Interviewer: What is the target, and where does the binder sit?

Designer: It is an ATPase from Herbidospora, possibly just one domain of it. Our nanobody covers a site made of helices, strands and loops. All structures and binding outcomes here are computed predictions, with nothing measured.

Interviewer: The target sequence is: MAFPDRIERTVHIGRPQEQVWAAITTAEGLGTWFGEAAEGEVKVGGTVELSWQSGDTARLRVERLDPQSVFAYSWHIYGLPESDPRRTYVEFTLTPDAEGTSLTVVETGFAQLDHDEHAKAFDGNTRGWKHELDELVAYVHG

The starting nanobody is: DVQLQESGGGLVQAGGSLRLSCAASGSFDDFRAVGWWRQAPGKEREFVARIRAFEPPKLADSVKGRFTISIDSAENTLALQMNRLKPEDTAVYYCFAFGFRSYWGQGTQVTVSS

In silico complex, binder last:
Amino acid sequence: MAFPDRIERTVHIGRPQEQVWAAITTAEGLGTWFGEAAEGEVKVGGTVELSWQSGDTARLRVERLDPQSVFAYSWHIYGLPESDPRRTYVEFTLTPDAEGTSLTVVETGFAQLDHDEHAKAFDGNTRGWKHELDELVAYVHG
Amino acid sequence: DVQLQESGGGLVQAGGSLRLSCAASGSFDDFRAVGWWRQAPGKEREFVARIRAFEPPKLADSVKGRFTISIDSAENTLALQMNRLKPEDTAVYYCFAFGFRSYWGQGTQVTVSS
């Protein structure tokens, strides 16, 4: 039986779609709610590098950028060696409504992993998305 | 919501040894990286050592051969064994853990007298 491939989480943000979009598609936003700093360009084929005071980094390769609707990237899998070439795919989808914006994050690709790798990466990123989406909501409401 | 607490610091003569420990409210095995940084008065925070899953531990060049980092999974503690200590090792030592976020302890003072 294959291990779960997919993490999915939705939050509602009481702000217009344009504000939520700016938060997830600018280096300023990504370097505040997601990383502690960010450098690079948010454009298809571009790379954004997030960094933390611990010396850890994450490189996001932008895969899709449908204005105010979909932002997607691929990145290194949580907890694996830096030399490991495998990636997961992350997609944010925004859906506006009368009270604000619904944002869904989906991360896929975890079925590539063996048992120990999967337990580390899938559980880690599941916890991570919960916390990071709370930080995003706080950032947008700012 | 993750809390880290260092212990084992103190005063030691040059050439001596100390063992620092870090306890966490969650399992160290749940983090992407865990380790130690240090900061001497008036200096920038300096990397000391870290452990990531599936990789050998990494140590700063200044402490290679003298320091060893390990996790005791049974006791859920992160340890830094420091041997052949030098006055320049004097600093506040901080335990860290990293997942999607950086978590830091309050620090423990290590003072190495000449």
């Amino acid at each position: 039986m294959a291990f779960p491939d997919r993490i999915e989480r939705t939050v509602h943000i009481g702000r217009p779609q344009e504000q939520v979009w700016a938060a997830i598609t600018t280096a300023e936003g990504l370097g505040t709610w997601f990383g502690e700093a960010a450098e690079g360009e948010v454009k298809v084929g571009g790379t954004v590098e997030l960094s933390w005071q611990s010396g850890d980094t994450a490189r996001l390769r932008v895969e899709r950028l449908d204005p105010q609707s979909v932002f997607a990237y691929s990145w290194h899998i949580y907890g694996l060696p830096e030399s490991d070439p495998r990636r997961t795919y992350v997609e944010f989808t925004l859906t506006p409504d009368a009270e604000g914006t619904s944002l869904t994050v989906v991360e896929t690709g975890f079925a590539q992993l063996d048992h120990d790798e999967h337990a580390k990466a899938f559980d880690g990123n599941t916890r991570g998305w919960k916390h990071e989406l709370d930080e995003l909501v706080a950032y947008v409401h700012g | 919501d993750v809390q880290l607490q260092e212990s084992g610091g103190g005063l030691v003569q040059a050439g001596g040894s100390l063992r620092l420990s870090c306890a966490a409210s969650g399992s160290f095995d749940d983090f992407r990286a865990v380790g130690w940084w240090r900061q001497a008065p008036g200096k920038e925070r300096e990397f000391v050592a870290r452990i990531r899953a599936f990789e050998p531990p990494k140590l700063a060049d200044s402490v290679k051969g003298r320091f060893t980092i390990s996790i005791d999974s049974a006791e859920n503690t992160l340890a830094l064994q420091m041997n052949r200590l030098k006055p320049e090792d004097t600093a506040v030592y901080y335990c860290f853990a990293f997942g999607f976020r950086s978590y830091w302890g309050q620090g423990t003072q290590v003072t190495v007298s000449s």

Numbering runs sequentially along each chain, without an antibody scheme, and all mutations are the binder's. The first round puts aspartate in place of Glu55, a CDR2 residue that touches target Pro81 and hydrogen-bonds to the Glu82 backbone. Does the binder hold on any differently?

Designer: Yes, its predicted hold weakens. Aspartate keeps Pro81 but loses the hydrogen bond, perhaps for lack of reach.

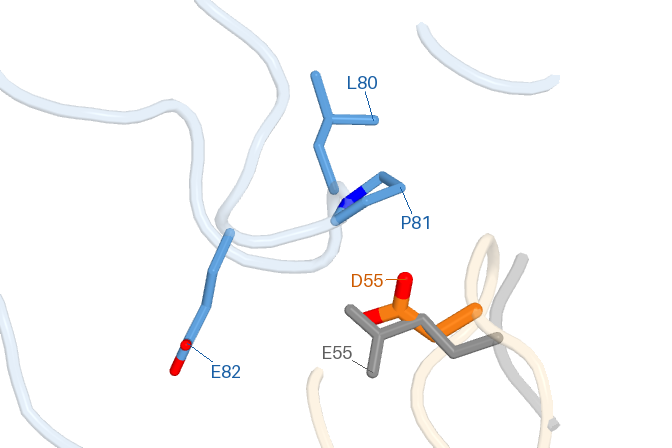
Aspartate in place of Glu55 near target Pro81 and Glu82, with the old side chain gray, the new orange and target residues blue. In every panel, a dashed line is a polar contact in that particular model; the text goes by what most predictions agree on, which may be fewer bonds.

Interviewer: Would you expect isoleucine in place of Ala53, which rests against target Lys120, to help?

Designer: No, it should hinder engagement. Isoleucine adds target Tyr78, but binder Asp29 loses its backbone hydrogen bond to Lys120, and binder Glu55 leaves Pro81. The bulk may displace its neighbours.

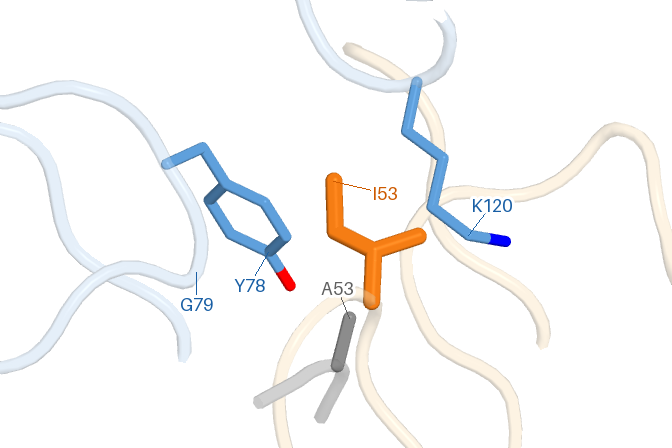
Isoleucine in place of Ala53, with target Tyr78 and Lys120.

Interviewer: In CDR1, Arg32 lies against target Tyr78. Say what phenylalanine in place of Arg32 does.

Designer: It greatly tightens the predicted interaction and becomes the running best. The ring keeps Tyr78 and adds target Gly79 and Gly124. Glycines leave backbone exposed, which probably suits a flat, uncharged ring.

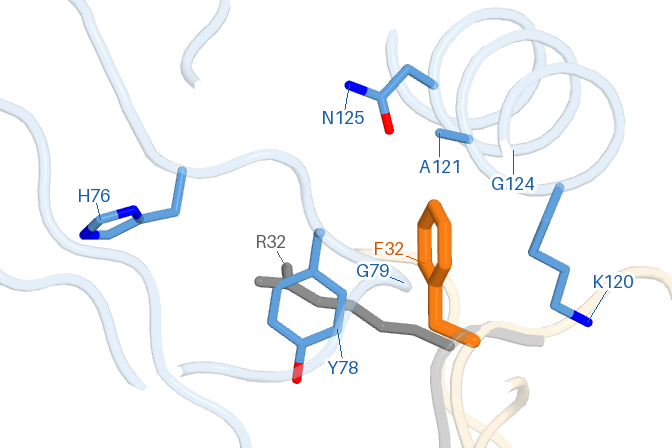
Phenylalanine in place of Arg32, with target Tyr78, Gly79 and Gly124.

Interviewer: Binder Phe54 contacts target Leu80, Pro81, Asp116, Glu117 and Lys120. Is lysine in place of Phe54 harmful or helpful?

Designer: Very harmful, by prediction. Lysine keeps Pro81 and forms a salt bridge with Glu117, but gives up the rest. An exposed charge pair probably cannot replace broad aromatic packing.

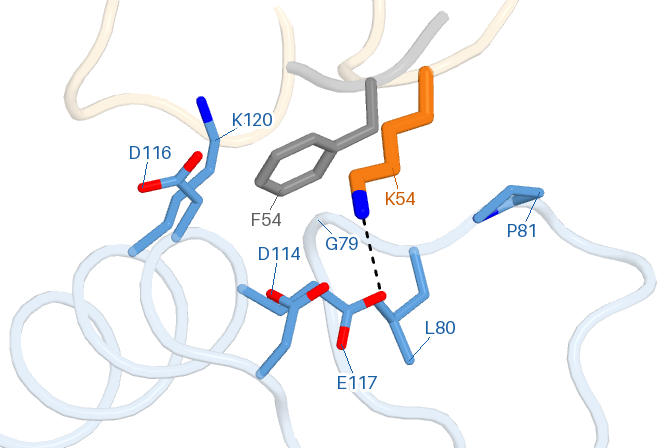
Lysine in place of Phe54, with target Leu80, Pro81 and Glu117.

Interviewer: In CDR3, Gly99 only grazes target Gly128. Does leucine in place of Gly99 weaken binding?

Designer: No, it strengthens predicted binding and is carried forward. Leucine meets Gly124 and Arg127 on a target helix. That packing may help, or replacing flexible glycine may simply steady the loop.

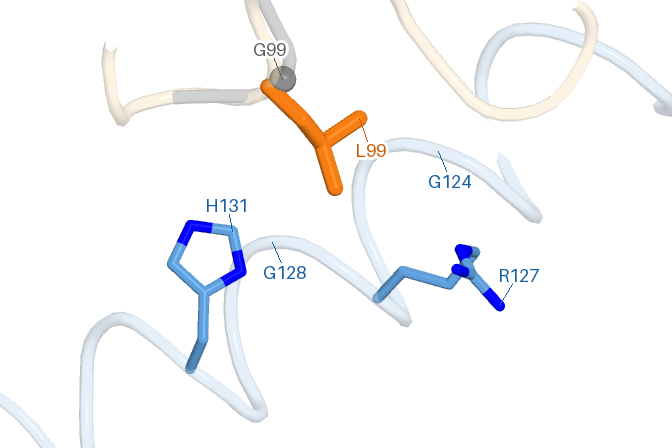
Leucine in place of Gly99, with target Gly124, Arg127 and Gly128.

Interviewer: Binder Glu55 now just leans on target Pro81. With glutamine in place of Glu55, does the hold change?

Designer: Yes, the modelled hold slips. Glutamine merely skims that loop, and binder Phe54 loses target Leu80 and Pro81. Glutamate's length and charge together may help position CDR2.

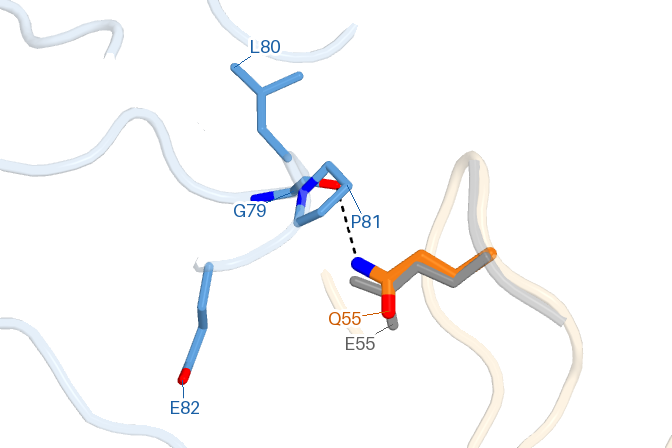
Glutamine in place of Glu55, with target Leu80 and Pro81.

Interviewer: Take proline in place of Phe100 with alanine in place of Ser102. Phe100 contacts target Trp52, Trp75, Tyr78, Asn125 and Glu132, and its backbone hydrogen-bonds to Trp52. Ser102 hydrogen-bonds to target Glu36 and the Ser54 backbone. Should the pair help?

Designer: No, it should hinder engagement severely, and no reliable binding arrangement emerges. Losing the ring, losing the hydroxyl or constraining the backbone could each be responsible.

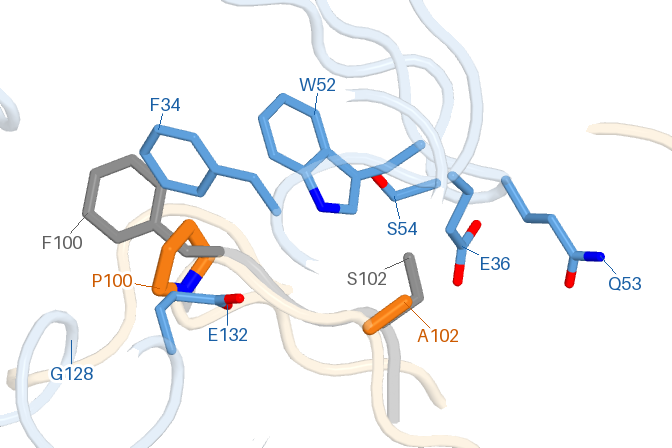
Proline in place of Phe100 and alanine in place of Ser102, with target Glu36, Trp52 and Ser54.

Interviewer: Binder Ala33 hardly reaches target Asp56, while Ala53 touches target Lys120. Say what serine in place of Ala33 and valine in place of Ala53 do together.

Designer: They tighten the predicted interaction, and both join the running best. Serine hydrogen-bonds to Asp56. Valine moves onto target Tyr78, which binder Arg52 and Phe54 now also press against, although Phe31 and Phe32 lose some contact. Either mutation, or both, could explain the gain.

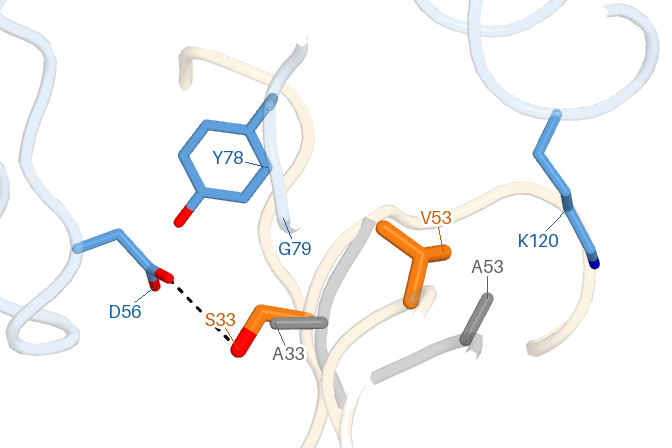
Serine in place of Ala33 and valine in place of Ala53, with target Asp56, Tyr78 and Lys120.

Interviewer: Binder Phe32 touches target Tyr78 and Gly124. Binder Arg52 has a salt bridge to Asp56 and a hydrogen bond to Tyr78. Is asparagine in place of Phe32, with phenylalanine in place of Arg52, harmful or helpful?

Designer: Very harmful, the prediction suggests. Asparagine keeps Tyr78 but not Gly124, the salt bridge vanishes, and binder Asp30 leaves target Arg127. Lost packing and lost charge pairing are both plausible causes, inseparable here.

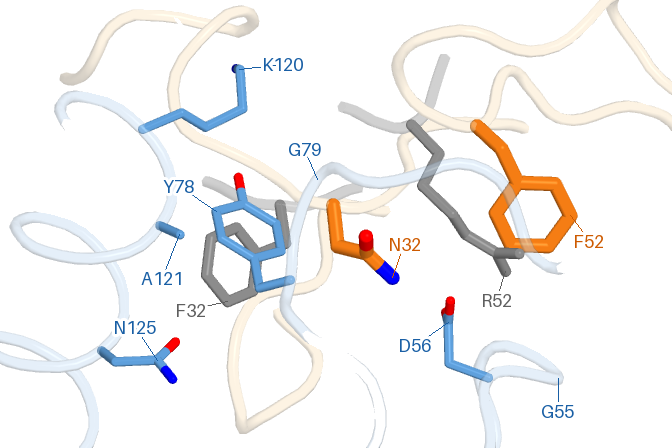
Asparagine in place of Phe32 and phenylalanine in place of Arg52, with target Asp56 and Tyr78.

Interviewer: Does tyrosine in place of Ser33, the hydrogen-bond partner of target Asp56, weaken binding?

Designer: Yes, predicted binding falls sharply. Tyrosine hydrogen-bonds to target Ser54 and Asp56, but the binder's framework residues Trp37 and Arg45 lose their bonds to the Ser54 and Gln53 backbone. The large ring may wedge the framework away.

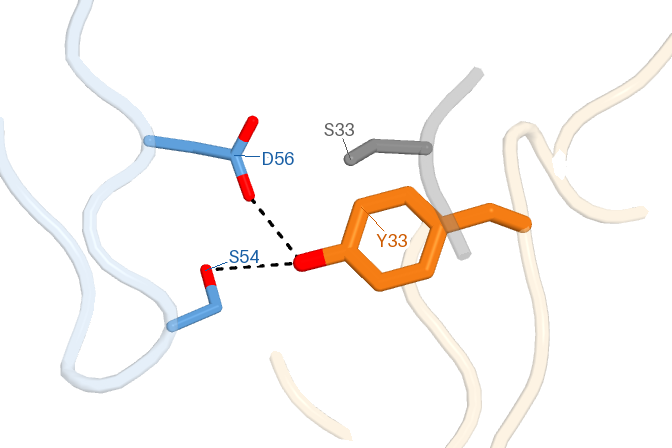
Tyrosine in place of Ser33, with target Ser54 and Asp56.

Interviewer: Binder Arg101 touches target His131 and forms a salt bridge with Glu135. Does leucine in place of Arg101 change the hold?

Designer: Yes, it is predicted to weaken. Leucine contacts target His131, Glu132 and Glu135, but this acidic patch probably prefers a positive partner.

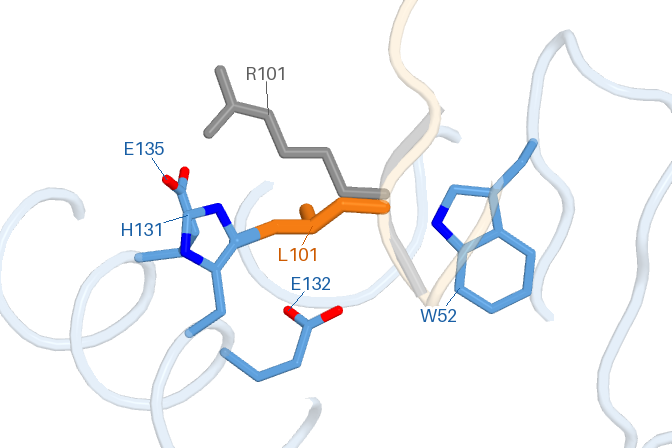
Leucine in place of Arg101, with target His131, Glu132 and Glu135.

Interviewer: Would you expect asparagine in place of Leu99, which meets target Gly124 and Arg127, to help?

Designer: No, predicted engagement is about the same, so leucine stays. Asparagine only brushes target Gly128 and His131, suggesting that leucine's packing matters less than replacing glycine.

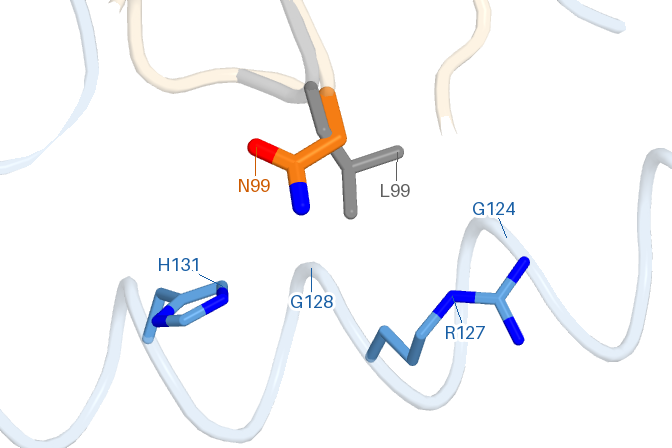
Asparagine in place of Leu99, with target Gly124, Arg127, Gly128 and His131.

Interviewer: Binder Phe98 sits against target Trp52, Asp56 and Tyr78. Say what serine in place of Phe98 does.

Designer: It greatly loosens the modelled interaction, leaving the binder's placement uncertain. Serine is probably too small to fill the space beside those aromatic residues.

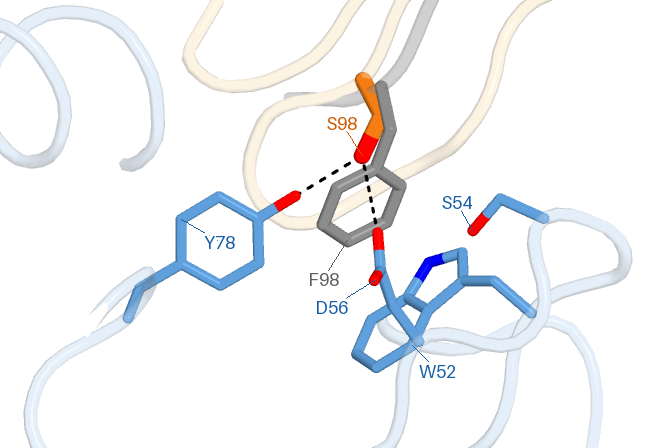
Serine in place of Phe98, with target Trp52, Asp56 and Tyr78.

Interviewer: Is proline in place of Ser33, which bonds to target Asp56, harmful or helpful?

Designer: Very harmful in the prediction, with no trustworthy contacts to read. Proline lacks the hydroxyl and may distort CDR1.

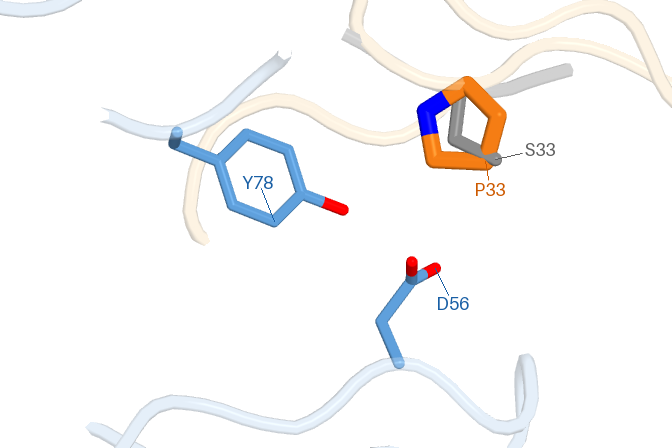
Proline in place of Ser33, with target Asp56 and Tyr78.

Interviewer: Does tryptophan in place of Leu99, against target Gly124 and Arg127, weaken binding?

Designer: Yes, it is predicted to. Tryptophan spreads across target Tyr78, Gly79, Lys120 and Ala121, hydrogen-bonding to Asn125 and the Gly124 backbone. But binder Asp30 loses its bond to Arg127, Phe32 leaves Gly124, and Arg52 loses packing against Tyr78. It seems to crowd out useful neighbours.

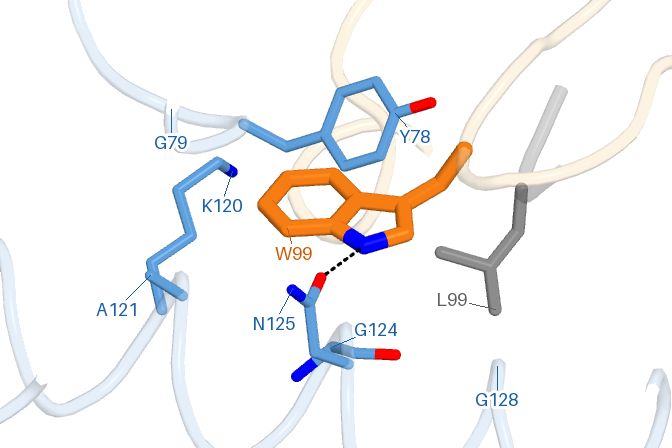
Tryptophan in place of Leu99, with target Tyr78, Gly124 and Asn125.

Interviewer: Binder Phe96 rests on target Ser54. With tryptophan in place of Phe96, is the hold any different?

Designer: Yes, the predicted hold is far weaker. Tryptophan still touches Ser54, but binder Trp37, Arg45 and Ser102 lose hydrogen bonds to target Ser54, Gln53 and Glu36, respectively. There may be no room for a larger ring.

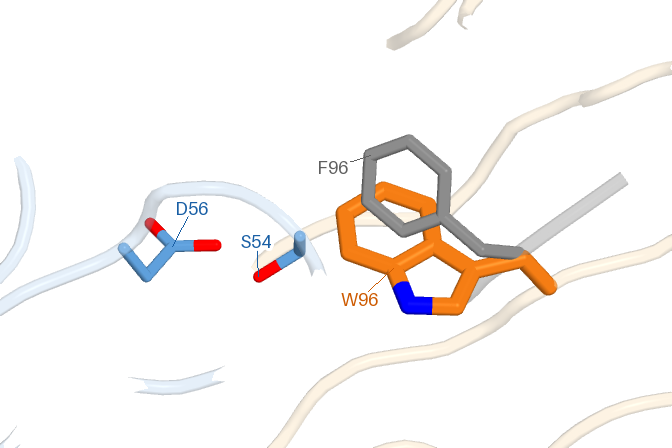
Tryptophan in place of Phe96, with target Ser54 and Asp56.

Interviewer: Should tryptophan in place of Phe98, against target Trp52, Asp56 and Tyr78, help?

Designer: No, modelled engagement seems unaffected, so phenylalanine stays. Tryptophan keeps those partners and adds target Ser54, while binder Phe100 loses Tyr78, perhaps an even trade.

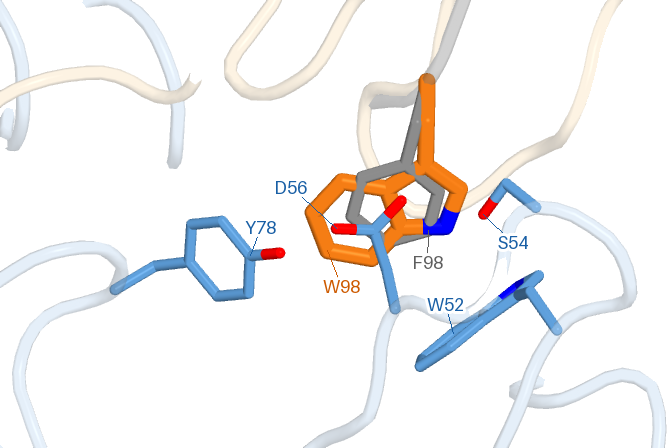
Tryptophan in place of Phe98, with target Trp52, Ser54, Asp56 and Tyr78.

Interviewer: Which design is best overall?

Designer: The one carrying Phe32, Ser33, Val53 and Leu99. It is predicted to bind far better than the start, with a confidently modelled interface. Its sequence is: DVQLQESGGGLVQAGGSLRLSCAASGSFDDFFSVGWWRQAPGKEREFVARIRVFEPPKLADSVKGRFTISIDSAENTLALQMNRLKPEDTAVYYCFAFLFRSYWGQGTQVTVSS

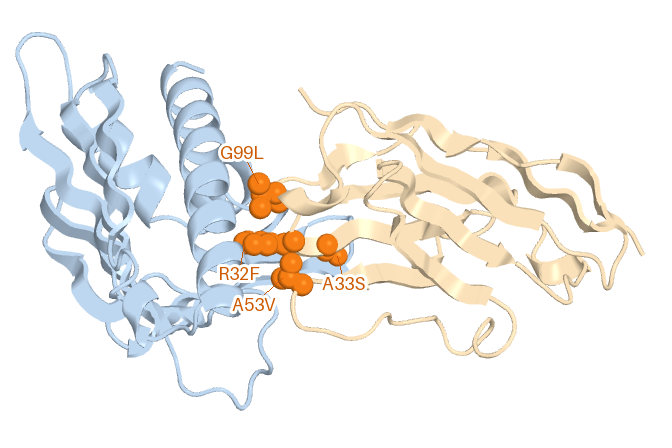
The final complex, with the target pale blue, the binder pale orange and side chains that differ from the start as orange spheres.

Interviewer: So what does this target want from a binder?

Designer: The predictions favor aromatic rings around target Tyr78 and Trp52: binder Phe32, Phe54, phenylalanine or tryptophan at 98, and probably Phe100. They favor Arg101 opposite target Glu135, and probably Arg52 and a small serine at 33 opposite target Asp56. In the binder, position 99 suits a medium side chain, 55 prefers glutamate, and 53 accepts valine alongside Ser33.

They disfavor stripping those rings or charges, proline at 33, isoleucine at 53, and oversized residues at 33, 96 or 99. Bulk there can add contacts yet cost existing hydrogen bonds, to target Gln53 and Ser54 on one side or Arg127 on the other.